User: An aspartate on one of two helices marks this site, with a nanobody arginine on either side of it in the list of contacts. The target is an ACT domain-containing protein from unclassified Frankia, possibly just one domain of it.

Target sequence: PPGGAGGGGPPRGGGGGPTPAWAGVASLDGHPDAPVRVARCCLPLPGDELIGFVAQHSAVTLHRGECANAQPSGSAREPLRVLHWDAPSEHAFPAEIAVEAFDRYGLLADITEVLSDTAAGLRAASTSTSEDRVAHARFTVEVTGPEQLDTVLTAVRTVGGVYDCYRACQTGS

Starting nanobody: QVQLVESGGGLVQAGGSLRLSCAASGSDFSIRVAGWYRQAPGKQRELVAAILRNGIAFYADSVKGRFTLSRDNAKNTVYLQMNSLKPEDTAVYYCNVYLDGFYWGQGTQVTVSS

A model of the two together, with the target as the first chain:
């Protein structure tokens, strides 16, 4: 990850297969419109504050502005401010949410029912319970943008026993 | 093809009321979640209220106690009753409905004069 500390920039297809399909087009300061790939380390969404790195074949990799892998100082790459991200309206993006709740019978079922009614998809889930009976759950959901994610988070907070639910950044970034 | 028809916006004096409606047509799917977002000039779009399939509704703190969201499943329609309106409620209100995907309405202007 140090060499990929910026997460963005060159295509990432070499590690496990081809790069994902482009997630629309972005306008970057000082550069022509370019096809978008979404950084996996911070899972940016349309509407986030974004920075980008120009990749091979004139594509760009977008990161959230606060992403550790996209810090401007100390980077060998030239990060560019994203002026506009024109994402396809039906494109779903991964987002990670973290849930802290009282571990009770039916908790996970109640959360996933809410997710099935608010998110476009569910890619992954993990949960663990600490000795003080606090459940810590992580879900990778699919959403079309920050509005849907806000609805997802707010809806999960209505589930009985949930103490907190928030957008998380994936570790390993 | 899903279409959302929004209505009920307009100009009202502070303290007044408006009722927004959003009707979804062209789909056999039940509404999973539906609600309203609003965007004032120079601000980001924000969630106002949403209602789940099971009937639980949730509201932004700024509108709790003043706005009531309801749904009529037979008509695939959601309603936002807005009472005790304040000038800071002035915005374009967008209906947002999750059926087999997410659909946005065209937006309706609500203007609250002081």
């Amino acid at each position: 990850p140090p060499g990929g500390a910026g997460g963005g920039g060159p295509p990432r297809g070499g590690g496990g297969g081809p790069t994902p399909a482009w997630a629309g087009v972005a306008s970057l300061d000082g550069h022509p419109d370019a096809p978008v790939r979404v950084a996996r380390c911070c899972l940016p969404l349309p509407g986030d504050e974004l920075i980008g790195f120009v990749a091979q074949h004139s594509a760009v990799t977008l990161h959230r502005g606060e992403c550790a892998n996209a810090q401007p100082s100390g980077s060998a790459r030239e990060p560019l401010r994203v002026l506009h991200w024109d994402a396809p309206s039906e494109h779903a993006f991964p987002a990670e949410i973290a849930v802290e709740a009282f571990d009770r019978y039916g908790l996970l079922a109640d959360i996933t029912e809410v997710l099935s009614d608010t998110a476009a998809g569910l890619r992954a889930a993990s949960t663990s319970t600490s000795e003080d009976r606090v459940a810590h759950a992580r879900f990778t959901v699919e959403v079309t943008g920050p509005e849907q994610l806000d609805t997802v988070l707010t809806a999960v907070r209505t589930v009985g026993g949930v103490y907190d639910c928030y957008r998380a950044c994936q570790t390993g970034s | 093809q899903v279409q959302l028809v929004e209505s009920g916006g307009g100009l009202v004096q502070a303290g007044g009321s408006l009722r927004l409606s959003c009707a979804a047509s062209g789909s056999d799917f039940s509404i999973r979640v539906a609600g309203w977002y609003r965007q004032a000039p120079g601000k980001q779009r924000e969630l106002v209220a949403a209602i789940l399939r099971n009937g639980i509704a949730f509201y932004a703190d700024s509108v709790k106690g003043r706005f009531t969201l309801s749904r009529d499943n037979a008509k695939n329609t959601v309603y936002l009753q807005m009472n005790s309106l304040k000038p800071e409620d002035t915005a374009v209100y967008y209906c947002n409905v999750y059926l087999d995907g997410f659909y946005w309405g065209q937006g309706t202007q609500v203007t609250v004069s002081s």

How do the two meet?

Advisor: All structures and outcomes here are computed, not measured. Numbering runs sequentially along each chain, with no antibody scheme.

The aspartate is the target's D117, touched by binder R32 in CDR1, R53 in CDR2 and Y98 in CDR3. On the target's other helix, E147 meets binder framework residues Y37, R45 and W104. Each variant is built on the best design so far and compared with it.

User: Which direction does binding move with L52I/F58A?

Advisor: Upward, by prediction. Both swaps are in CDR2. Binder F58 lies across target T151, T154, A155 and T158, while alanine rests against T154 alone. Binder position 52 only grazes the target, shifting from T118, A155 and T158 to V114, D117 and T118.

Binder R32 gains a hydrogen bond to the target's A119 backbone, and L47 reaches target D150. Binder R45 loses target E147, and Y98 loses D117. Removing the ring may let the nanobody settle differently, though neither swap is isolated. Both carry forward.

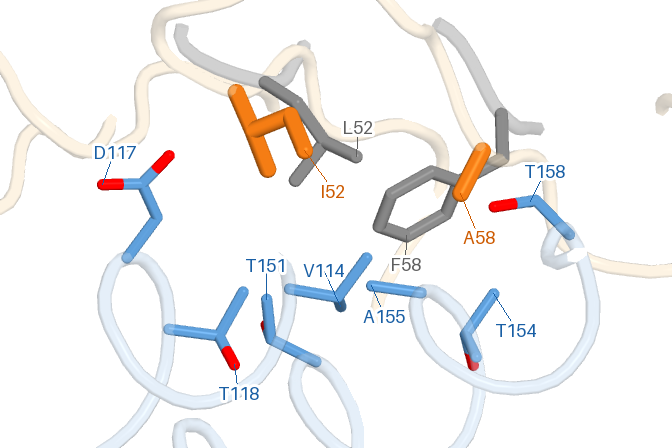
L52I/F58A near target T118, T154 and T158, with old side chains gray, new ones orange and target residues blue. Dashes in these pictures mark polar contacts in a single prediction; the description keeps to bonds found in a majority of the models.

User: Should I prioritize V33S/F102L when choosing which binders to make?

Advisor: No, predicted binding falls sharply, and no reliable pose emerges. Binder V33 in CDR1 sits against target T118, and F102 in CDR3 against Q148. Serine offers less nonpolar surface and leucine lacks the ring, so either could be responsible.

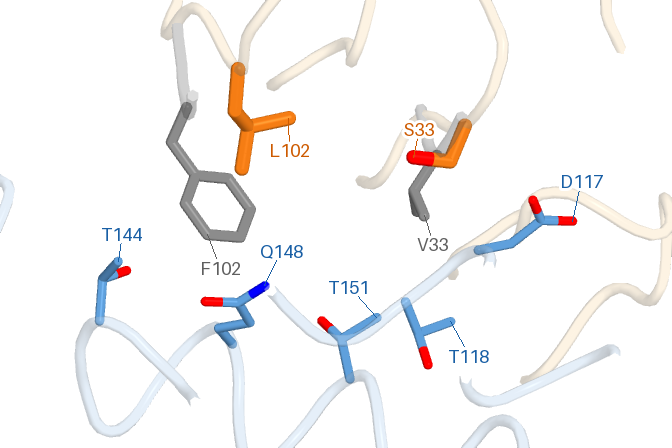
V33S/F102L overlaid on the earlier pose, near target T118 and Q148.

User: Rate R32Y/A58F: helps, hurts, or neutral?

Advisor: It hurts badly in the prediction, leaving the binder without a dependable placement. Binder R32 lies against target D117 and hydrogen-bonds to the S116 and A119 backbones. Tyrosine cannot reproduce that array of donors, and phenylalanine returns bulk beside target T154.

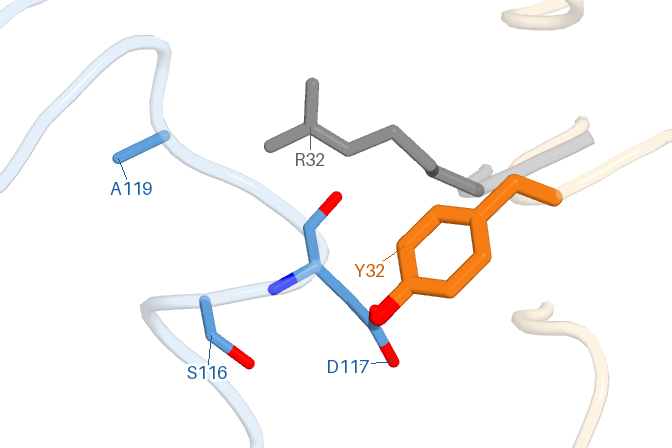
R32Y overlaid on the earlier pose, by target S116, D117 and A119.

User: Does S30G/F102L reduce binding to the target?

Advisor: Yes, it is expected to reduce it greatly, with no trustworthy pose. Binder S30 has no steady contact to lose, although glycine could loosen CDR1. Leucine again replaces the ring against target Q148. The contacts don't identify the cause.

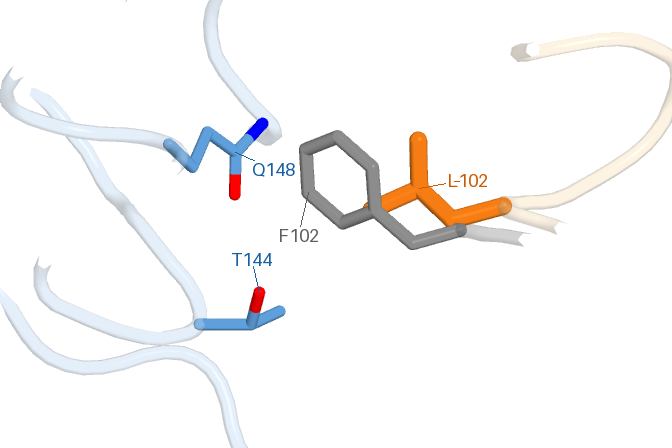
F102L overlaid on the earlier pose, near target T144 and Q148.

User: How would you describe the impact of R32K/Y59F on binding?

Advisor: Strongly negative, most likely, and the modelled complex is too uncertain to read. Lysine keeps the positive charge near target D117 but lacks arginine's broad hydrogen-bonding head, so charge alone may be insufficient. Binder Y59 in CDR2, which just brushes target T154, also loses its hydroxyl.

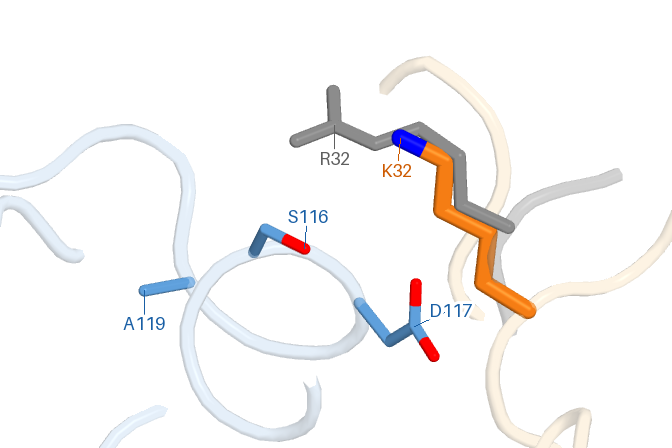
R32K beside target S116, D117 and A119.

User: State how R32L/Y59F alters the interaction between binder and target.

Advisor: The predicted interaction is greatly diminished, again without a credible pose. Leucine's side chain can neither complement target D117 nor donate hydrogen bonds to the nearby backbone. Y59F recurs, so it remains a suspect too.

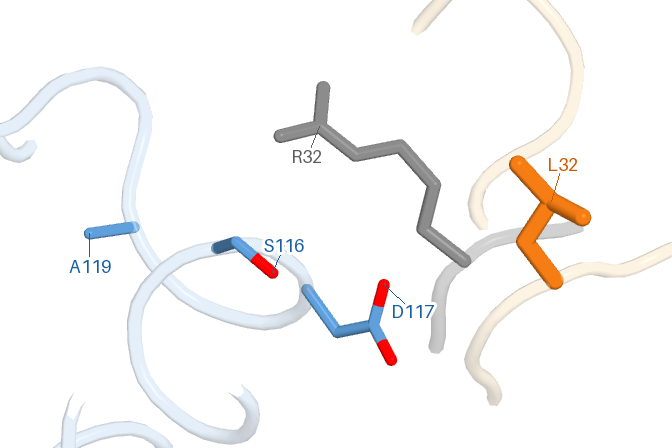
R32L overlaid on the earlier pose, by target S116, D117 and A119.

User: Which way does binding go with F29S/A34M?

Advisor: Up, according to the prediction. Neither CDR1 position steadily touches the target, before or after. Elsewhere, binder V33 gains contact with target D117, I52 settles against V114, and R45 recovers its salt bridge with E147, while binder L47 leaves target D150. The effect is presumably indirect, perhaps through the shape of CDR1. Both swaps join the best design so far.

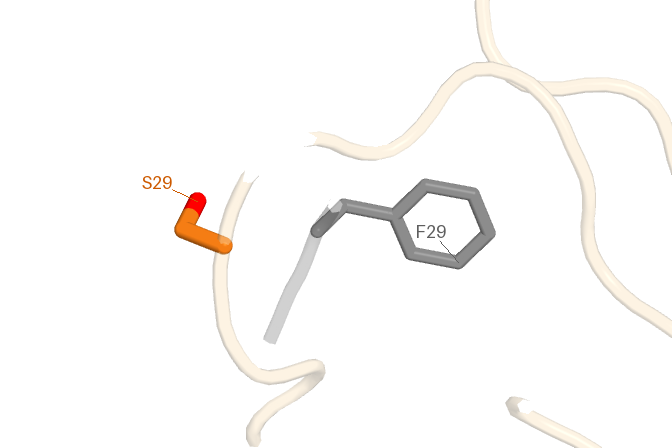
F29S, with no target residue close enough to draw.

User: Is R32I/N54L one to prioritize?

Advisor: No, computed binding drops steeply and no convincing pose remains. Binder R32 now hydrogen-bonds to the backbones of target S116, D117 and A119, and N54 in CDR2 hydrogen-bonds to target E113. Two hydrocarbon side chains forfeit those bonds, plausibly a poor trade beside an acidic helix.

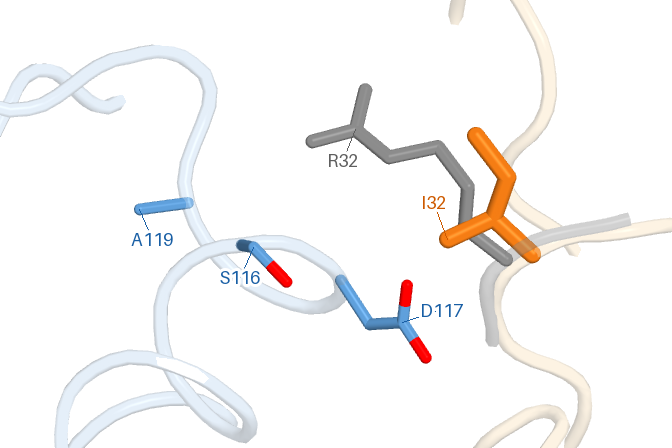
R32I overlaid on the earlier pose, by target S116, D117 and A119.

User: Does A57I/F102L help, hurt, or make no difference?

Advisor: It is predicted to help. Binder position 57 in CDR2 skims target T158 either way, and L102 rests against target Q148 as phenylalanine does. Binder I56 gains contact with target T158, I52 moves from V114 to T118, and L47 makes a backbone hydrogen bond with D150. Binder V33 loses target D117, and R53 loses a backbone hydrogen bond with it.

Isoleucine may reposition CDR2, but credit can't be assigned. Leucine is evidently tolerated here, which casts suspicion on its earlier partners, V33S and S30G, although the background differs. Both new swaps are kept.

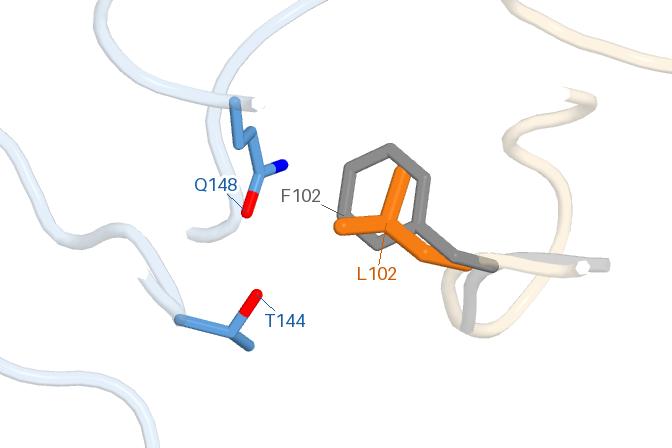
F102L near target T144 and Q148.

User: Does R32L/Y98M weaken binding?

Advisor: Yes, severely in the model, which finds no reliable pose. Binder R32 gives up its hydrogen bond to the target's S116 backbone and its charge beside D117. Binder Y98 covers target T118 and A119, and flexible methionine may be a poor substitute for that flat ring.

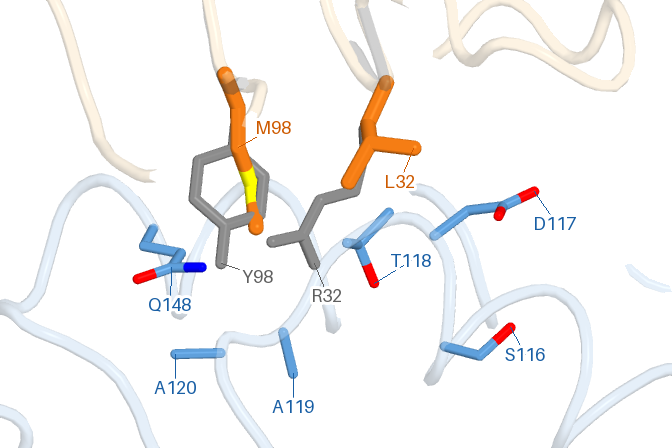
R32L/Y98M around target S116, D117, T118 and A119.

User: What impact does A58F/Y98R have on binding?

Advisor: Very negative, most likely, with no dependable pose predicted. Binder A58 now fits against target T154 and A155, where a ring might crowd the helix. Arginine at binder 98 brings a charge to uncharged target T118 and A119. Either could disrupt the fit.

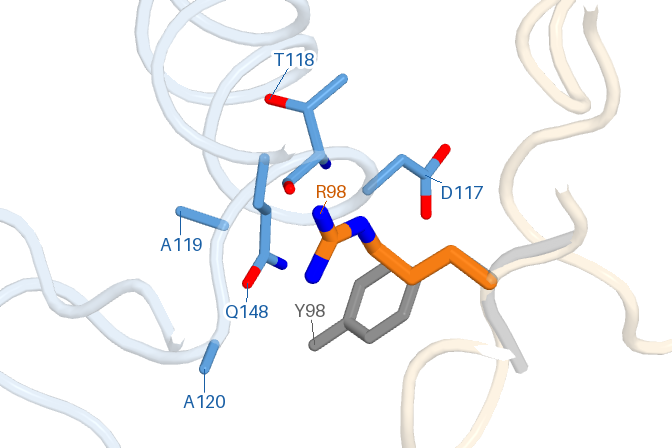
Y98R overlaid on the earlier pose, near target T118, A119 and Q148.

User: State how R32M/Y59F changes the interaction.

Advisor: It is greatly diminished in the prediction, though this variant has a readable pose. Binder M32 still lies against target D117 but loses the hydrogen bond to the S116 backbone. Binder F59 brushes target T154 just as tyrosine does, and Q44 gains a hydrogen bond to the target's G47 backbone. This suggests that filling arginine's space is not enough, although Y59F is never tested alone.

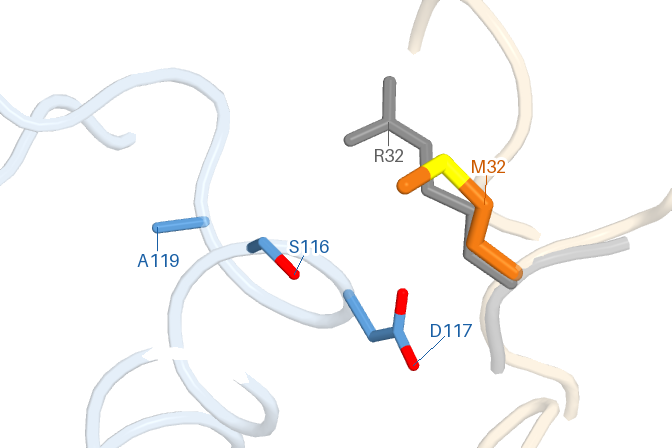
R32M beside target S116, D117 and A119.

User: In which direction does N54Y/I56N move binding?

Advisor: Downward, as modelled. In CDR2, binder N54 now only grazes target E113 and D117, whereas tyrosine presses against both. Binder N56 replaces isoleucine's packing on target T158 with a hydrogen bond. Binder I52 shifts from target T118 to V114, and A58 loses A155. The new contacts may not repay the lost nonpolar fit, particularly since asparagine must shed water to make its bond.

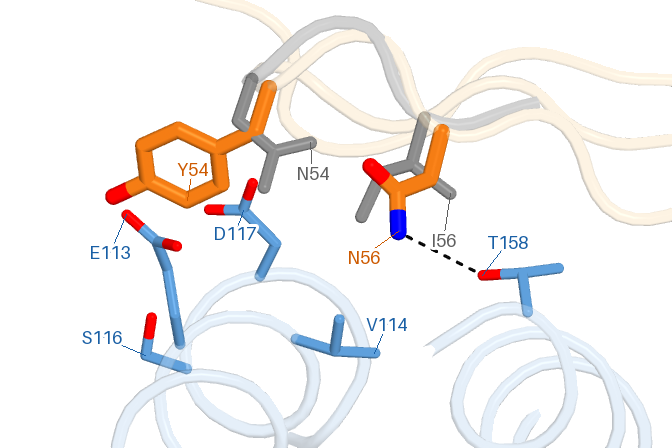
N54Y/I56N near target E113, D117 and T158.

User: Should I put I52T/Y98E high on my list?

Advisor: No, predicted binding falls a long way, and the pose shifts. Binder 52 leaves target D117 and T118 for L108 and T112, while binder 98 leaves T118 and A119 for Y105. Binder L47, R53 and I56 also lose contacts. A smaller, polar residue and an added negative charge probably suit the original acidic site poorly.

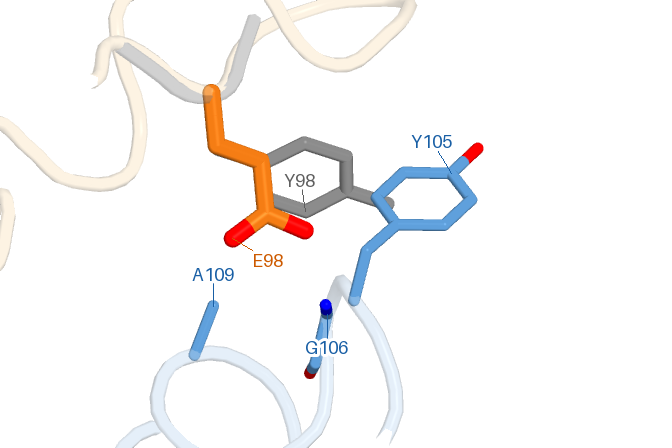
Y98E near target Y105, G106 and A109, with the old binder overlaid on the new pose.

User: Rate A58D/L102Q: helpful, harmful, or neutral?

Advisor: Very harmful, by prediction, and the nanobody docks differently. Binder 58 leaves target T154 and A155 and merely skirts T158, V159 and G160. Binder Q102 abandons target Q148, touching V134 and hydrogen-bonding to Y163 and the D132 backbone. Burying aspartate against the original helix would probably be costly, and the new bonds belong to a less favored arrangement.

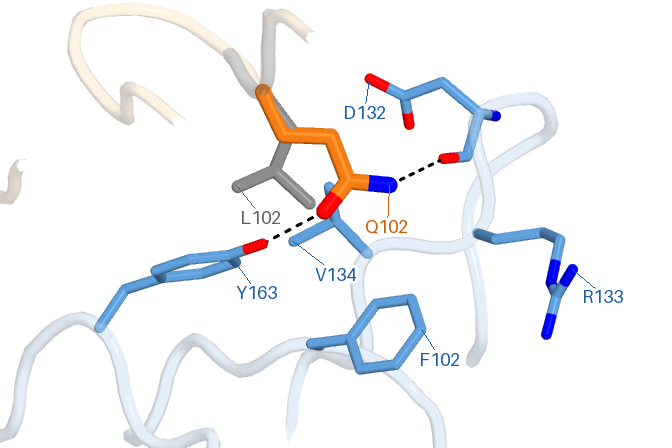
L102Q near target D132, V134 and Y163, with the old binder overlaid on the new pose.

User: Does I52Q/Y98L lower binding?

Advisor: Yes, the expected loss is large, and no credible pose emerges. Binder I52 and Y98 both rest on target T118. Glutamine makes one contact polar and leucine shrinks the other, possibly undoing a shared patch.

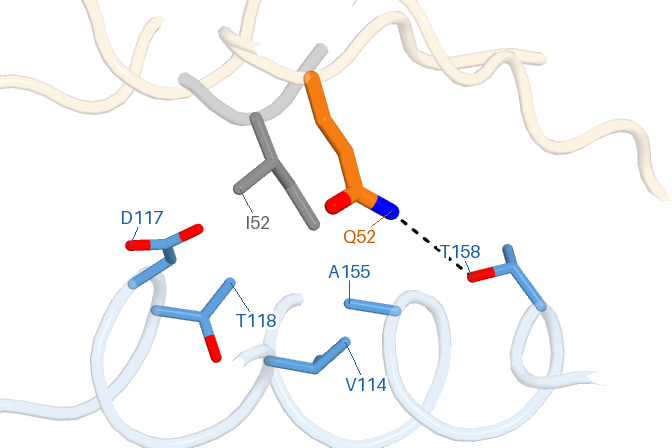
I52Q near target V114, D117 and T118.

User: Which design comes out best, and what does this target want?

Advisor: The best carries F29S/A34M/L52I/A57I/F58A/F102L. Its predicted binding is far better than the starting design's, and its modelled interface is moderately confident.

Final sequence: QVQLVESGGGLVQAGGSLRLSCAASGSDSSIRVMGWYRQAPGKQRELVAAIIRNGIIAYADSVKGRFTLSRDNAKNTVYLQMNSLKPEDTAVYYCNVYLDGLYWGQGTQVTVSS

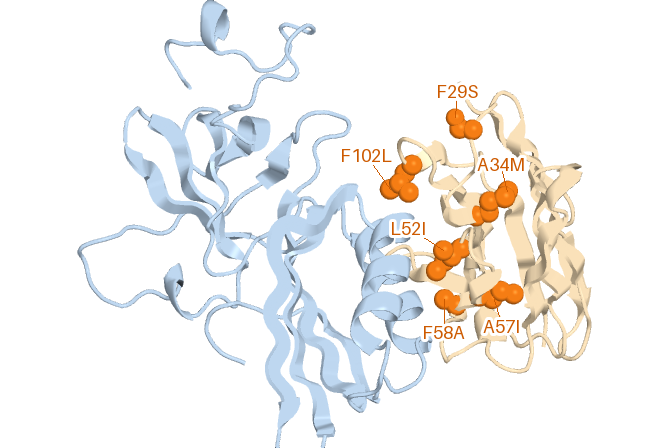
The final complex, with the target pale blue, the binder pale orange and side chains that differ from the start as orange spheres.

The predictions favor arginines around target D117, with binder R32 bonding to the S116 backbone and R53 forming a salt bridge. They favor nonpolar cover for target T118 from binder V33, I52 and the ring of Y98.

Along the target's other helix, they favor a small residue at binder 58 against T154 and A155, and hydrophobic side chains at binder 47, 56 and 102 against D150, T158 and Q148 respectively. Binder Y37 and W104 hold target E147, though neither is varied.

They disfavor replacing binder R32 or Y98, putting bulk or negative charge at 58, and making 33, 52 or 56 polar. Every variant pairs two swaps, so these preferences remain inferences.